Biochemist: How does a nanobody grip a patch crowded with carboxylates, which are costly to take out of water, with exposed backbone and a few aromatic rings among them? The target is a DUF952 domain-containing protein from Chloroflexota.

Target sequence: MGIILHITSQATWEAARAAGSYQADTLATEGFIHCSTPTQVIGVANGRFRGQTGLTLLCIEETRVRAAVRYEDCDETGQQFPHIYGPLNLDAVTQALPFPPQADGTFALPPLVPSQRGDEAA

Starting nanobody: EVQLLESGGGLVQAGDSLRLSCAASGRTIRFYTMGWFRQAPGKEREFVAAITSGVGRTYYADSVKGRFTISRDNAKNTVYLQMNSLKPEDTAIYYCAALLYAESSTIRVADAYDYWGQGTQVTVSS

Predicted complex (target, then binder):
């Protein structure tokens, strides 16, 4: 377990910081927050967010998430995507990175800080 | 690919009831929001109803609220639209559609839906 990623708008993230927790709109509509692993996120970004500005990439330490995290194959491609089944506690978010599209509308993964779990004293 | 096939359309009289079915194949619809849209001749496609994955929250257009009921049966990979108290204004081709990642801003928006059926005709005579 390590870093999982969530794409949201900067406006939504700022509102979550003021409120003290993050609740993606899909938490209300579907009951969970959609996340991606680092190897999955660019495919999701290019498929769902192409050309969109004002986005923020949340880097989430999975072991700090208080709600249940389930890995689910929601499109039957064999890929398991992390879903957070509840509000996201902000102390699980280790980075909030600007996530602008490239000139062609696609996205590149910004430099991520590696998970602190592997580097921390026990 | 999700393939969607609508059935249950037909010609009915005003005040009658009709039940549409949308059978899905290729993939389970368990994680998809399922929607019904309709298009009358000379009009744009309009939202009718949707039911989300997970919690199963339902959404209805104001014109059908109280008369139409959307439901889903994930074990049968099927979504239903029960249409009661039908009016001539309900005459349209009814389309089933599937959406992954259903946000409040996308649920009622046809262009947000990823997969579409071929449609089934509903005609309500006065």
């Amino acid at each position: 377990m390590g870093i999982i990623l969530h794409i949201t708008s900067q406006a939504t993230w700022e509102a979550a910081r003021a409120a003290g927790s993050y609740q993606a709109d899909t938490l209300a509509t579907e009951g969970f927050i959609h996340c991606s692993t680092p190897t999955q996120v660019i495919g999701v970004a290019n498929g769902r967010f192409r050309g969109q500005t004002g986005l923020t990439l949340l880097c989430i330490e999975e072991t700090r998430v208080r709600a249940a995290v389930r890995y689910e194959d929601c499109d039957e491609t064999g890929q398991q995507f992390p879903h957070i089944y509840g509000p996201l506690n902000l102390d699980a978010v280790t980075q909030a990175l600007p996530f602008p599209p490239q000139a062609d509308g696609t996205f590149a993964l910004p430099p991520l800080v590696p998970s602190q779990r592997g580097d921390e004293a026990a | 690919e999700v393939q969607l096939l609508e059935s249950g359309g037909g010609l009915v009289q005003a005040g009658d009831s009709l039940r549409l079915s949308c059978a899905a194949s290729g993939r389970t619809i368990r994680f998809y929001t399922m929607g019904w849209f309709r298009q009358a001749p000379g009009k744009e496609r309009e939202f009718v109803a949707a039911i989300t994955s997970g919690v199963g929250r339902t959404y209805y257009a104001d014109s059908v609220k109280g008369r139409f009921t959307i439901s889903r049966d994930n074990a049968k990979n099927t979504v239903y639209l029960q249409m009661n108290s039908l009016k001539p204004e309900d005459t349209a081709i009814y389309y089933c559609a599937a959406l992954l990642y259903a946000e409040s801003s996308t649920i009622r928006v046809a262009d947000a839906y990823d997969y579409w059926g071929q449609g089934t005709q509903v005609t309500v005579s006065s």

Structural biologist: It starts with CDR1 against the target's Glu72 to Glu76, and CDR2 and CDR3 around the target helix from Asp25 to Glu30. Numbering is sequential along each chain, not an antibody scheme. Every structure and binding effect here is computed rather than measured.

Biochemist: What does R57Y do in CDR2?

Structural biologist: Arg57 hydrogen-bonds to the backbone of target Ala28. With tyrosine, predicted binding is sharply reduced, and no reliable pose emerges. The ring may fit poorly where flexible arginine reaches the helix. The starting nanobody remains the parent sequence, our best so far.

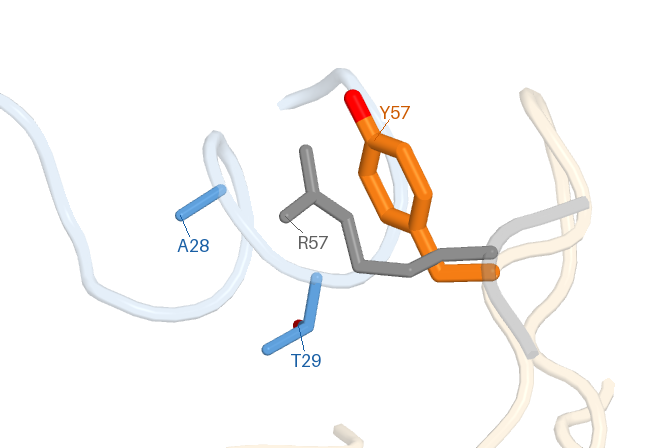
R57Y beside target Ala28 and Thr29, with the old side chain gray, the new one orange and target residues blue. These views use one predicted model apiece and draw its polar contacts as dashes; some don't hold up in repeat predictions, and the text doesn't count them.

Biochemist: And F31L+G54I?

Structural biologist: Phe31 in CDR1 rests on target Glu72 and Cys74, while Gly54 in CDR2 grazes Glu30. Predicted binding is improved, and both swaps enter the parent sequence. Leu31 meets target Phe32 and Glu72. Ile54 lies against target Phe32 and Tyr85 and makes a backbone-to-backbone hydrogen bond with Glu30. Covering those rings plausibly helps, though neither swap can be credited alone.

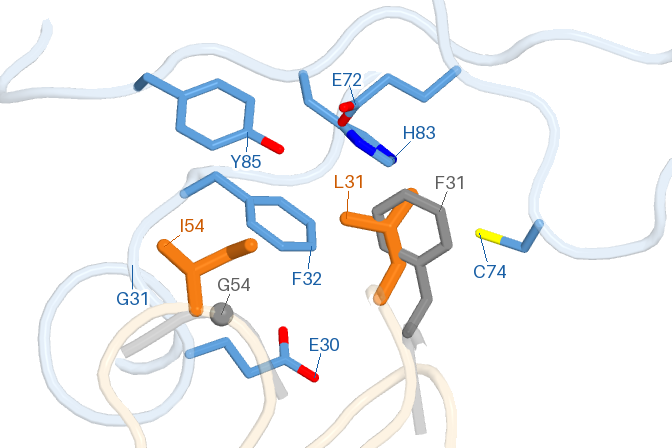
F31L+G54I with target Glu30, Phe32, Glu72 and Tyr85.

Biochemist: How about R27N+L31I+R57S?

Structural biologist: Arg27 in CDR1 leans on target Asp75, Leu31 on Phe32 and Glu72, and Arg57 now only brushes the helix. This candidate's predicted binding is greatly reduced, with no dependable placement. Removing two positive charges near an acidic surface could be responsible, as could isoleucine's different branching.

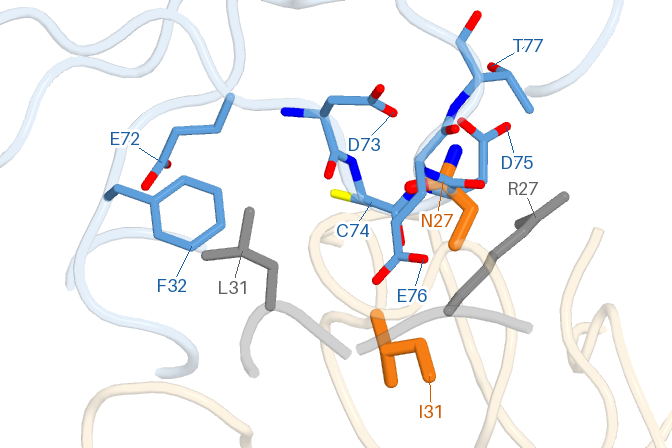
R27N and L31I overlaid on the parent's pose, near target Phe32, Glu72 and Asp75.

Biochemist: What happens with A112W in CDR3?

Structural biologist: Ala112 has no lasting contact with the target. Predicted binding is essentially unchanged, so the parent sequence keeps alanine. Tryptophan does reach target Arg48, a reasonable partner for an aromatic ring, but an added contact need not bring a net gain.

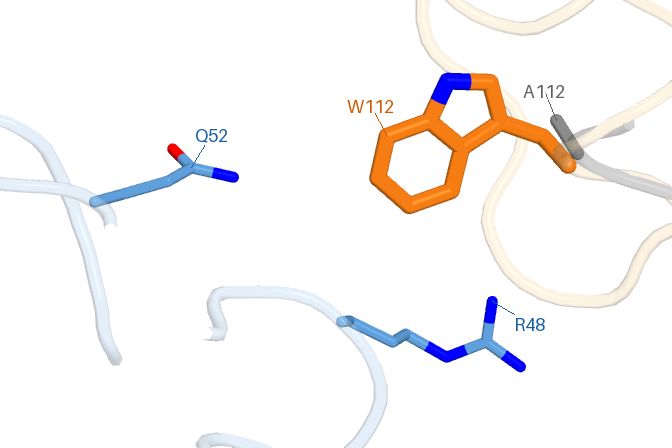
A112W with target Arg48 and Gln52.

Biochemist: And E103L+D111E, in the same loop?

Structural biologist: Glu103 skims target Asp25, Thr26 and Thr29, and Asp111 has no steady partner. The pair leaves predicted binding reduced. Leu103 sits against Asp25, Glu111 stays unengaged, and the binder's Leu100 and Tyr101 actually gain contacts. These contacts don't explain the decline.

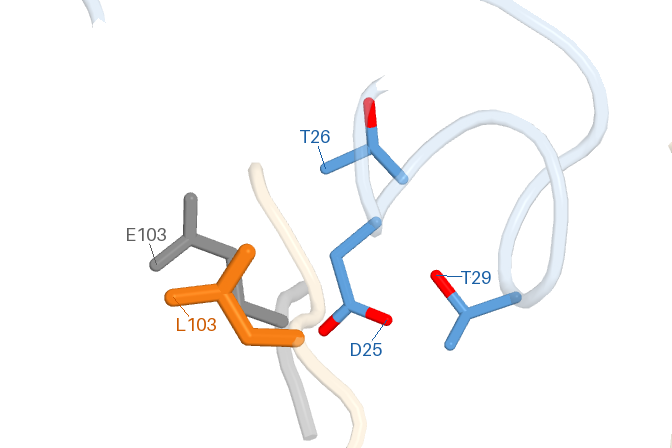
E103L beside target Asp25, Thr26 and Thr29.

Biochemist: What about L100G?

Structural biologist: Leu100 in CDR3 presses on target Cys74. With glycine, predicted binding is improved, making this the parent sequence. Gly100 only grazes target Glu30, His34 and Arg48, so new packing hardly accounts for it. Perhaps the loop settles more easily without leucine's branched, nonpolar side chain.

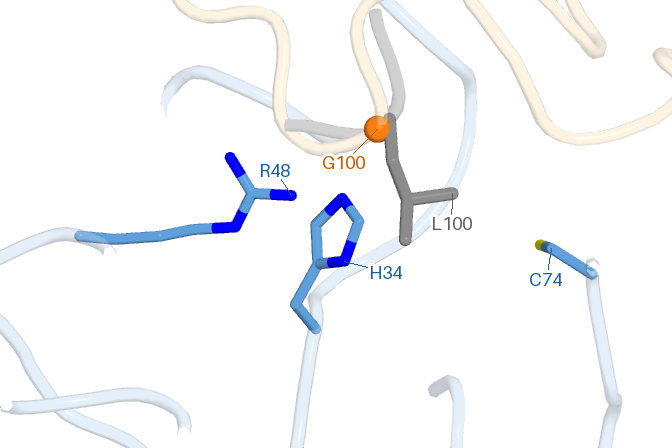
L100G with target His34, Arg48 and Cys74.

Biochemist: How does I54P+E103P+S104R fare?

Structural biologist: Ile54 holds target Glu30, Phe32 and Tyr85. Glu103 lies against the similarly charged target Asp25, to which Ser104 hydrogen-bonds. Predicted binding is strongly reduced, and the model finds no convincing pose. Proline at 54 removes a backbone NH, and arginine at 104 replaces a compact hydroxyl. Either might break hydrogen bonds, but the three effects are entangled.

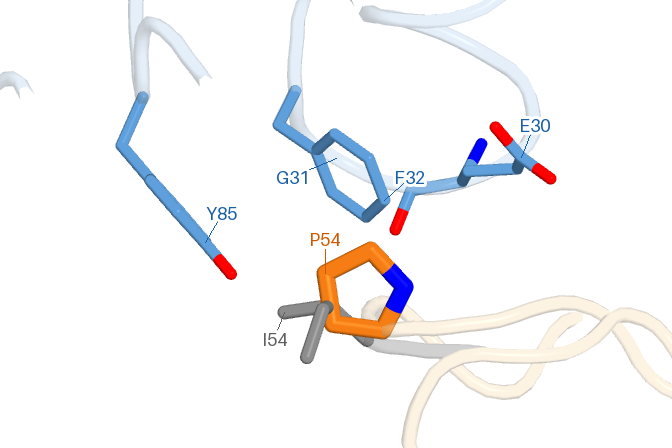
I54P superimposed on the parent's pose, with target Glu30, Phe32 and Tyr85.

Biochemist: And G100Q+E103P+A112W?

Structural biologist: Gly100 makes only glancing contacts, Glu103 faces target Asp25, and Ala112 is unengaged. Here predicted binding is improved, and all three swaps carry forward. Gln100 hydrogen-bonds to the backbone of target Cys74 and touches Asp75, Pro103 nestles against Asp25 and Thr26, and Trp112 meets Arg48. The new bond and relief of charge repulsion are plausible contributors, since A112W alone makes little difference in the earlier parent.

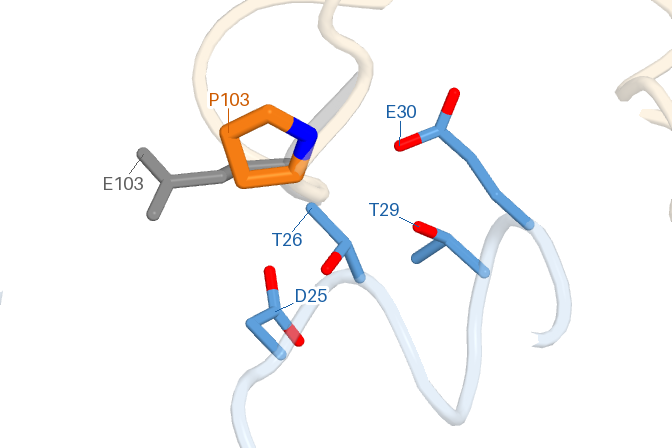
E103P beside target Asp25, Thr26, Thr29 and Glu30.

Biochemist: What does R27E+V55Y give?

Structural biologist: Arg27 now forms a salt bridge with target Asp73 and bonds to Asp75's backbone. Val55 in CDR2 fits against target Thr29 and Glu30, pairing backbones with the latter. Predicted binding is heavily reduced, leaving no trustworthy pose. Glutamate probably repels the acidic loop, and tyrosine may crowd the helix.

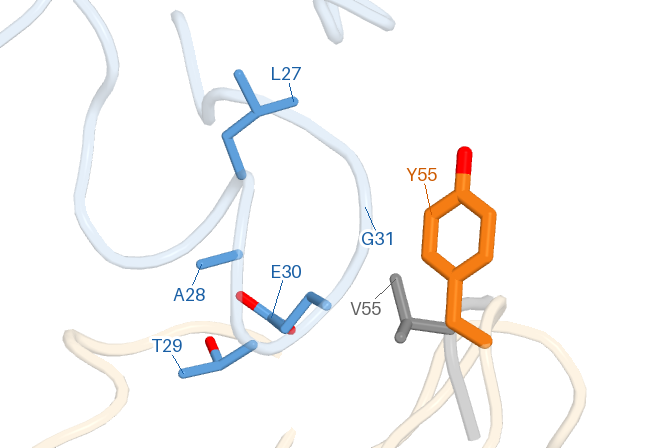
V55Y laid onto the parent's pose, near target Ala28, Thr29 and Glu30.

Biochemist: And T52N?

Structural biologist: Thr52 in CDR2 touches target Thr29 and hydrogen-bonds to its backbone. With this one swap, predicted binding is sharply reduced. Asn52 keeps the contact but loses the bond, and the binder's Ile54 and Val55 both lose their backbone bonds to Glu30. Threonine seems to hold the whole loop in register.

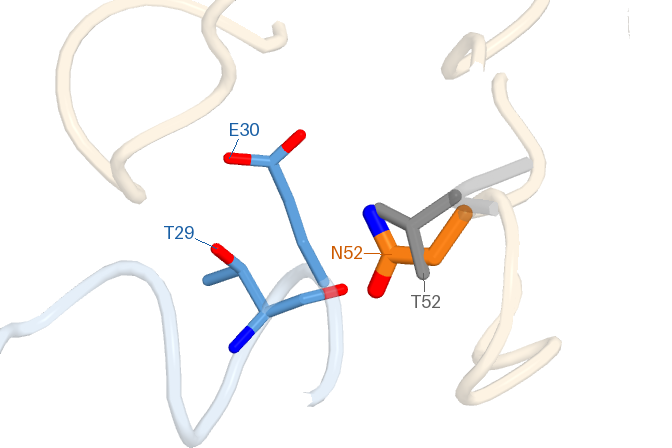
T52N with target Thr29 and Glu30.

Biochemist: What about L31H+I54K?

Structural biologist: Leu31 now lies on target Glu72 and Cys74, and Ile54 on Phe32 and Tyr85. Predicted binding is far reduced, and the placement becomes uncertain. Lysine might seem suited to an acidic target, but this position faces aromatic rings, which probably prefer a nonpolar partner. Histidine may contribute too.

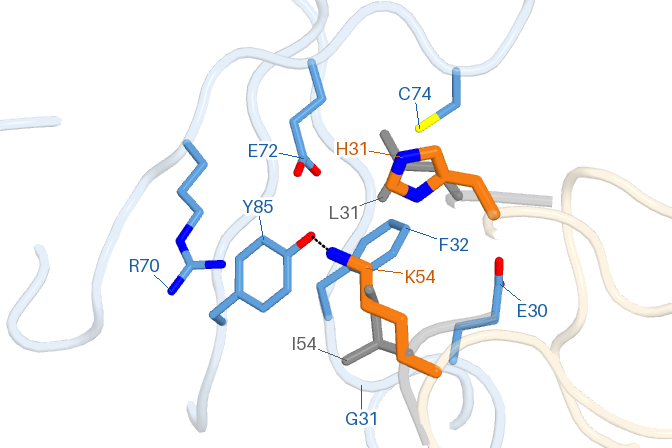
L31H+I54K with target Phe32, Glu72, Cys74 and Tyr85.

Biochemist: How does L31Y+S53N compare?

Structural biologist: Leu31 has those same partners, while Ser53 in CDR2 lightly touches target Glu30 and Phe32. Predicted binding is again greatly reduced, without a credible pose. Both replacements are larger, so crowding is possible, although the starting nanobody accommodates a ring at 31.

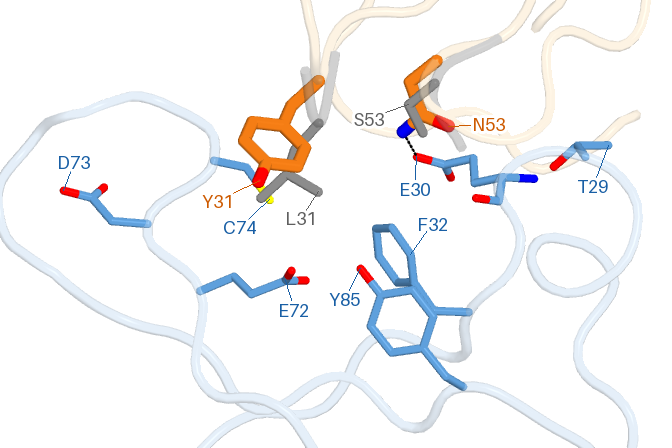
L31Y+S53N among target Glu30, Phe32, Glu72 and Cys74.

Biochemist: And A102Y in CDR3?

Structural biologist: Ala102 tucks against target Glu30, and its backbone hydrogen-bonds to Thr29 and Glu30. Tyrosine leaves predicted binding severely reduced, with no settled pose. Where the backbone approaches so closely, there is probably no room for a ring.

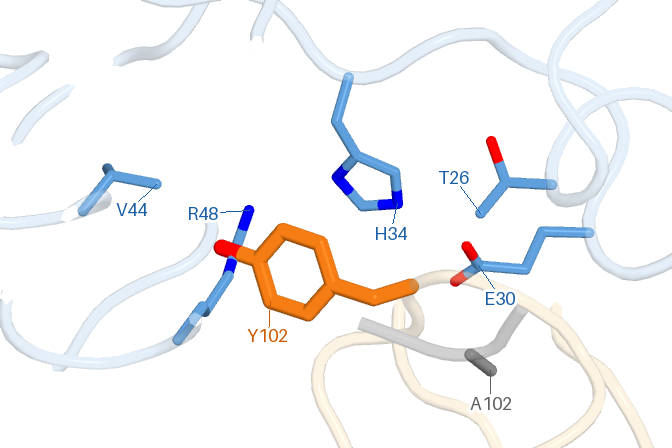
A102Y overlaid on the parent's pose, with target Thr26, Glu30, His34 and Arg48.

Biochemist: What happens with T33Q+V55T+S104P?

Structural biologist: Thr33 in CDR1 brushes target Glu30, Val55 lies along the helix, and Ser104 bonds to Asp25 through both backbone and side chain. For this candidate, predicted binding is steeply reduced and no reliable complex emerges. Proline has neither an NH nor a hydroxyl to offer Asp25, making it a suspect, though the other swaps could matter.

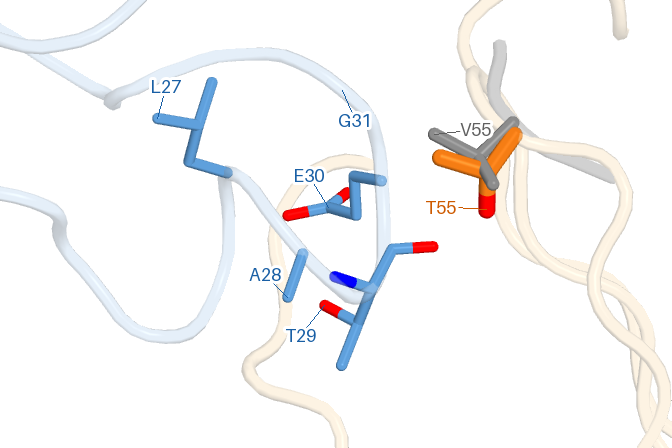
V55T placed on the parent's pose, near target Ala28, Thr29 and Glu30.

Biochemist: And R57G+P103Y?

Structural biologist: Arg57 skims target Ala28 and Thr29, and Pro103 rests on Asp25 and Thr26. Predicted binding is reduced. Gly57 has no steady contact, and Tyr103 keeps proline's partners, but the binder's Tyr32 and Gln100 lose their bonds to target Cys74. Losing proline's rigidity may shift CDR3, or glycine may loosen CDR2.

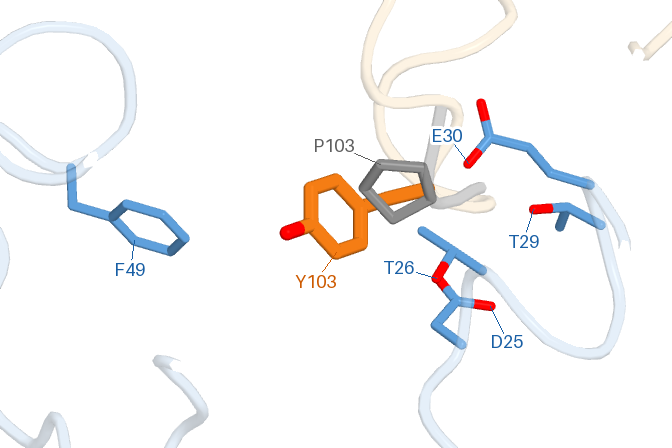
P103Y with target Asp25, Thr26 and Phe49.

Biochemist: Which sequence comes out best?

Structural biologist: The one carrying F31L+G54I+L100Q+E103P+A112W. Its predicted binding is greatly improved over the start, and its interface is modelled with confidence.

Final nanobody: EVQLLESGGGLVQAGDSLRLSCAASGRTIRLYTMGWFRQAPGKEREFVAAITSIVGRTYYADSVKGRFTISRDNAKNTVYLQMNSLKPEDTAIYYCAALQYAPSSTIRVADWYDYWGQGTQVTVSS

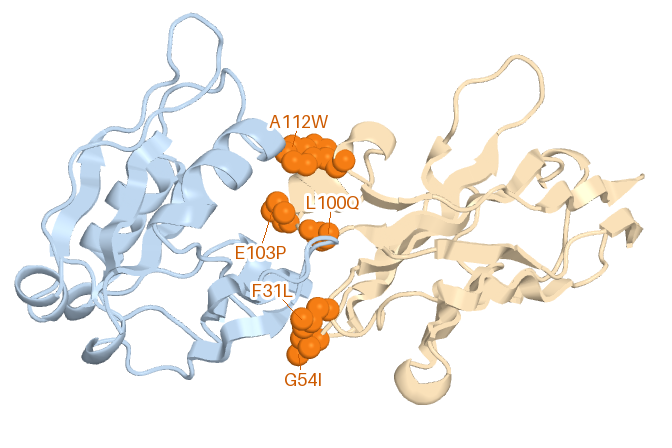
The whole final complex, with the target pale blue, the binder pale orange and side chains that differ from the start as orange spheres.

Biochemist: So what does this target want from a binder?

Structural biologist: The predictions favor close hydrogen bonding to the target helix through compact binder residues: Thr52, Val55, Ala102 and Ser104. Around these, they favor nonpolar Ile54 over target Phe32 and Tyr85, with Leu31 nearby, and positive Arg27 and Arg30 paired with target Asp73 and Glu72. In CDR3, the preferred combination has polar Gln100 reaching the backbone of target Cys74 and uncharged, rigid Pro103 beside Asp25, while Trp112 shows no clear benefit alone.

They most clearly disfavor asparagine at 52 and tyrosine at 57 or 102. Candidates with several swaps also caution against negative charge at 27, lysine or proline at 54, bulk at 55, and replacing Ser104. Even on this acidic site, positive charge seems to suit only some positions, and preserving the backbone fit appears to come first.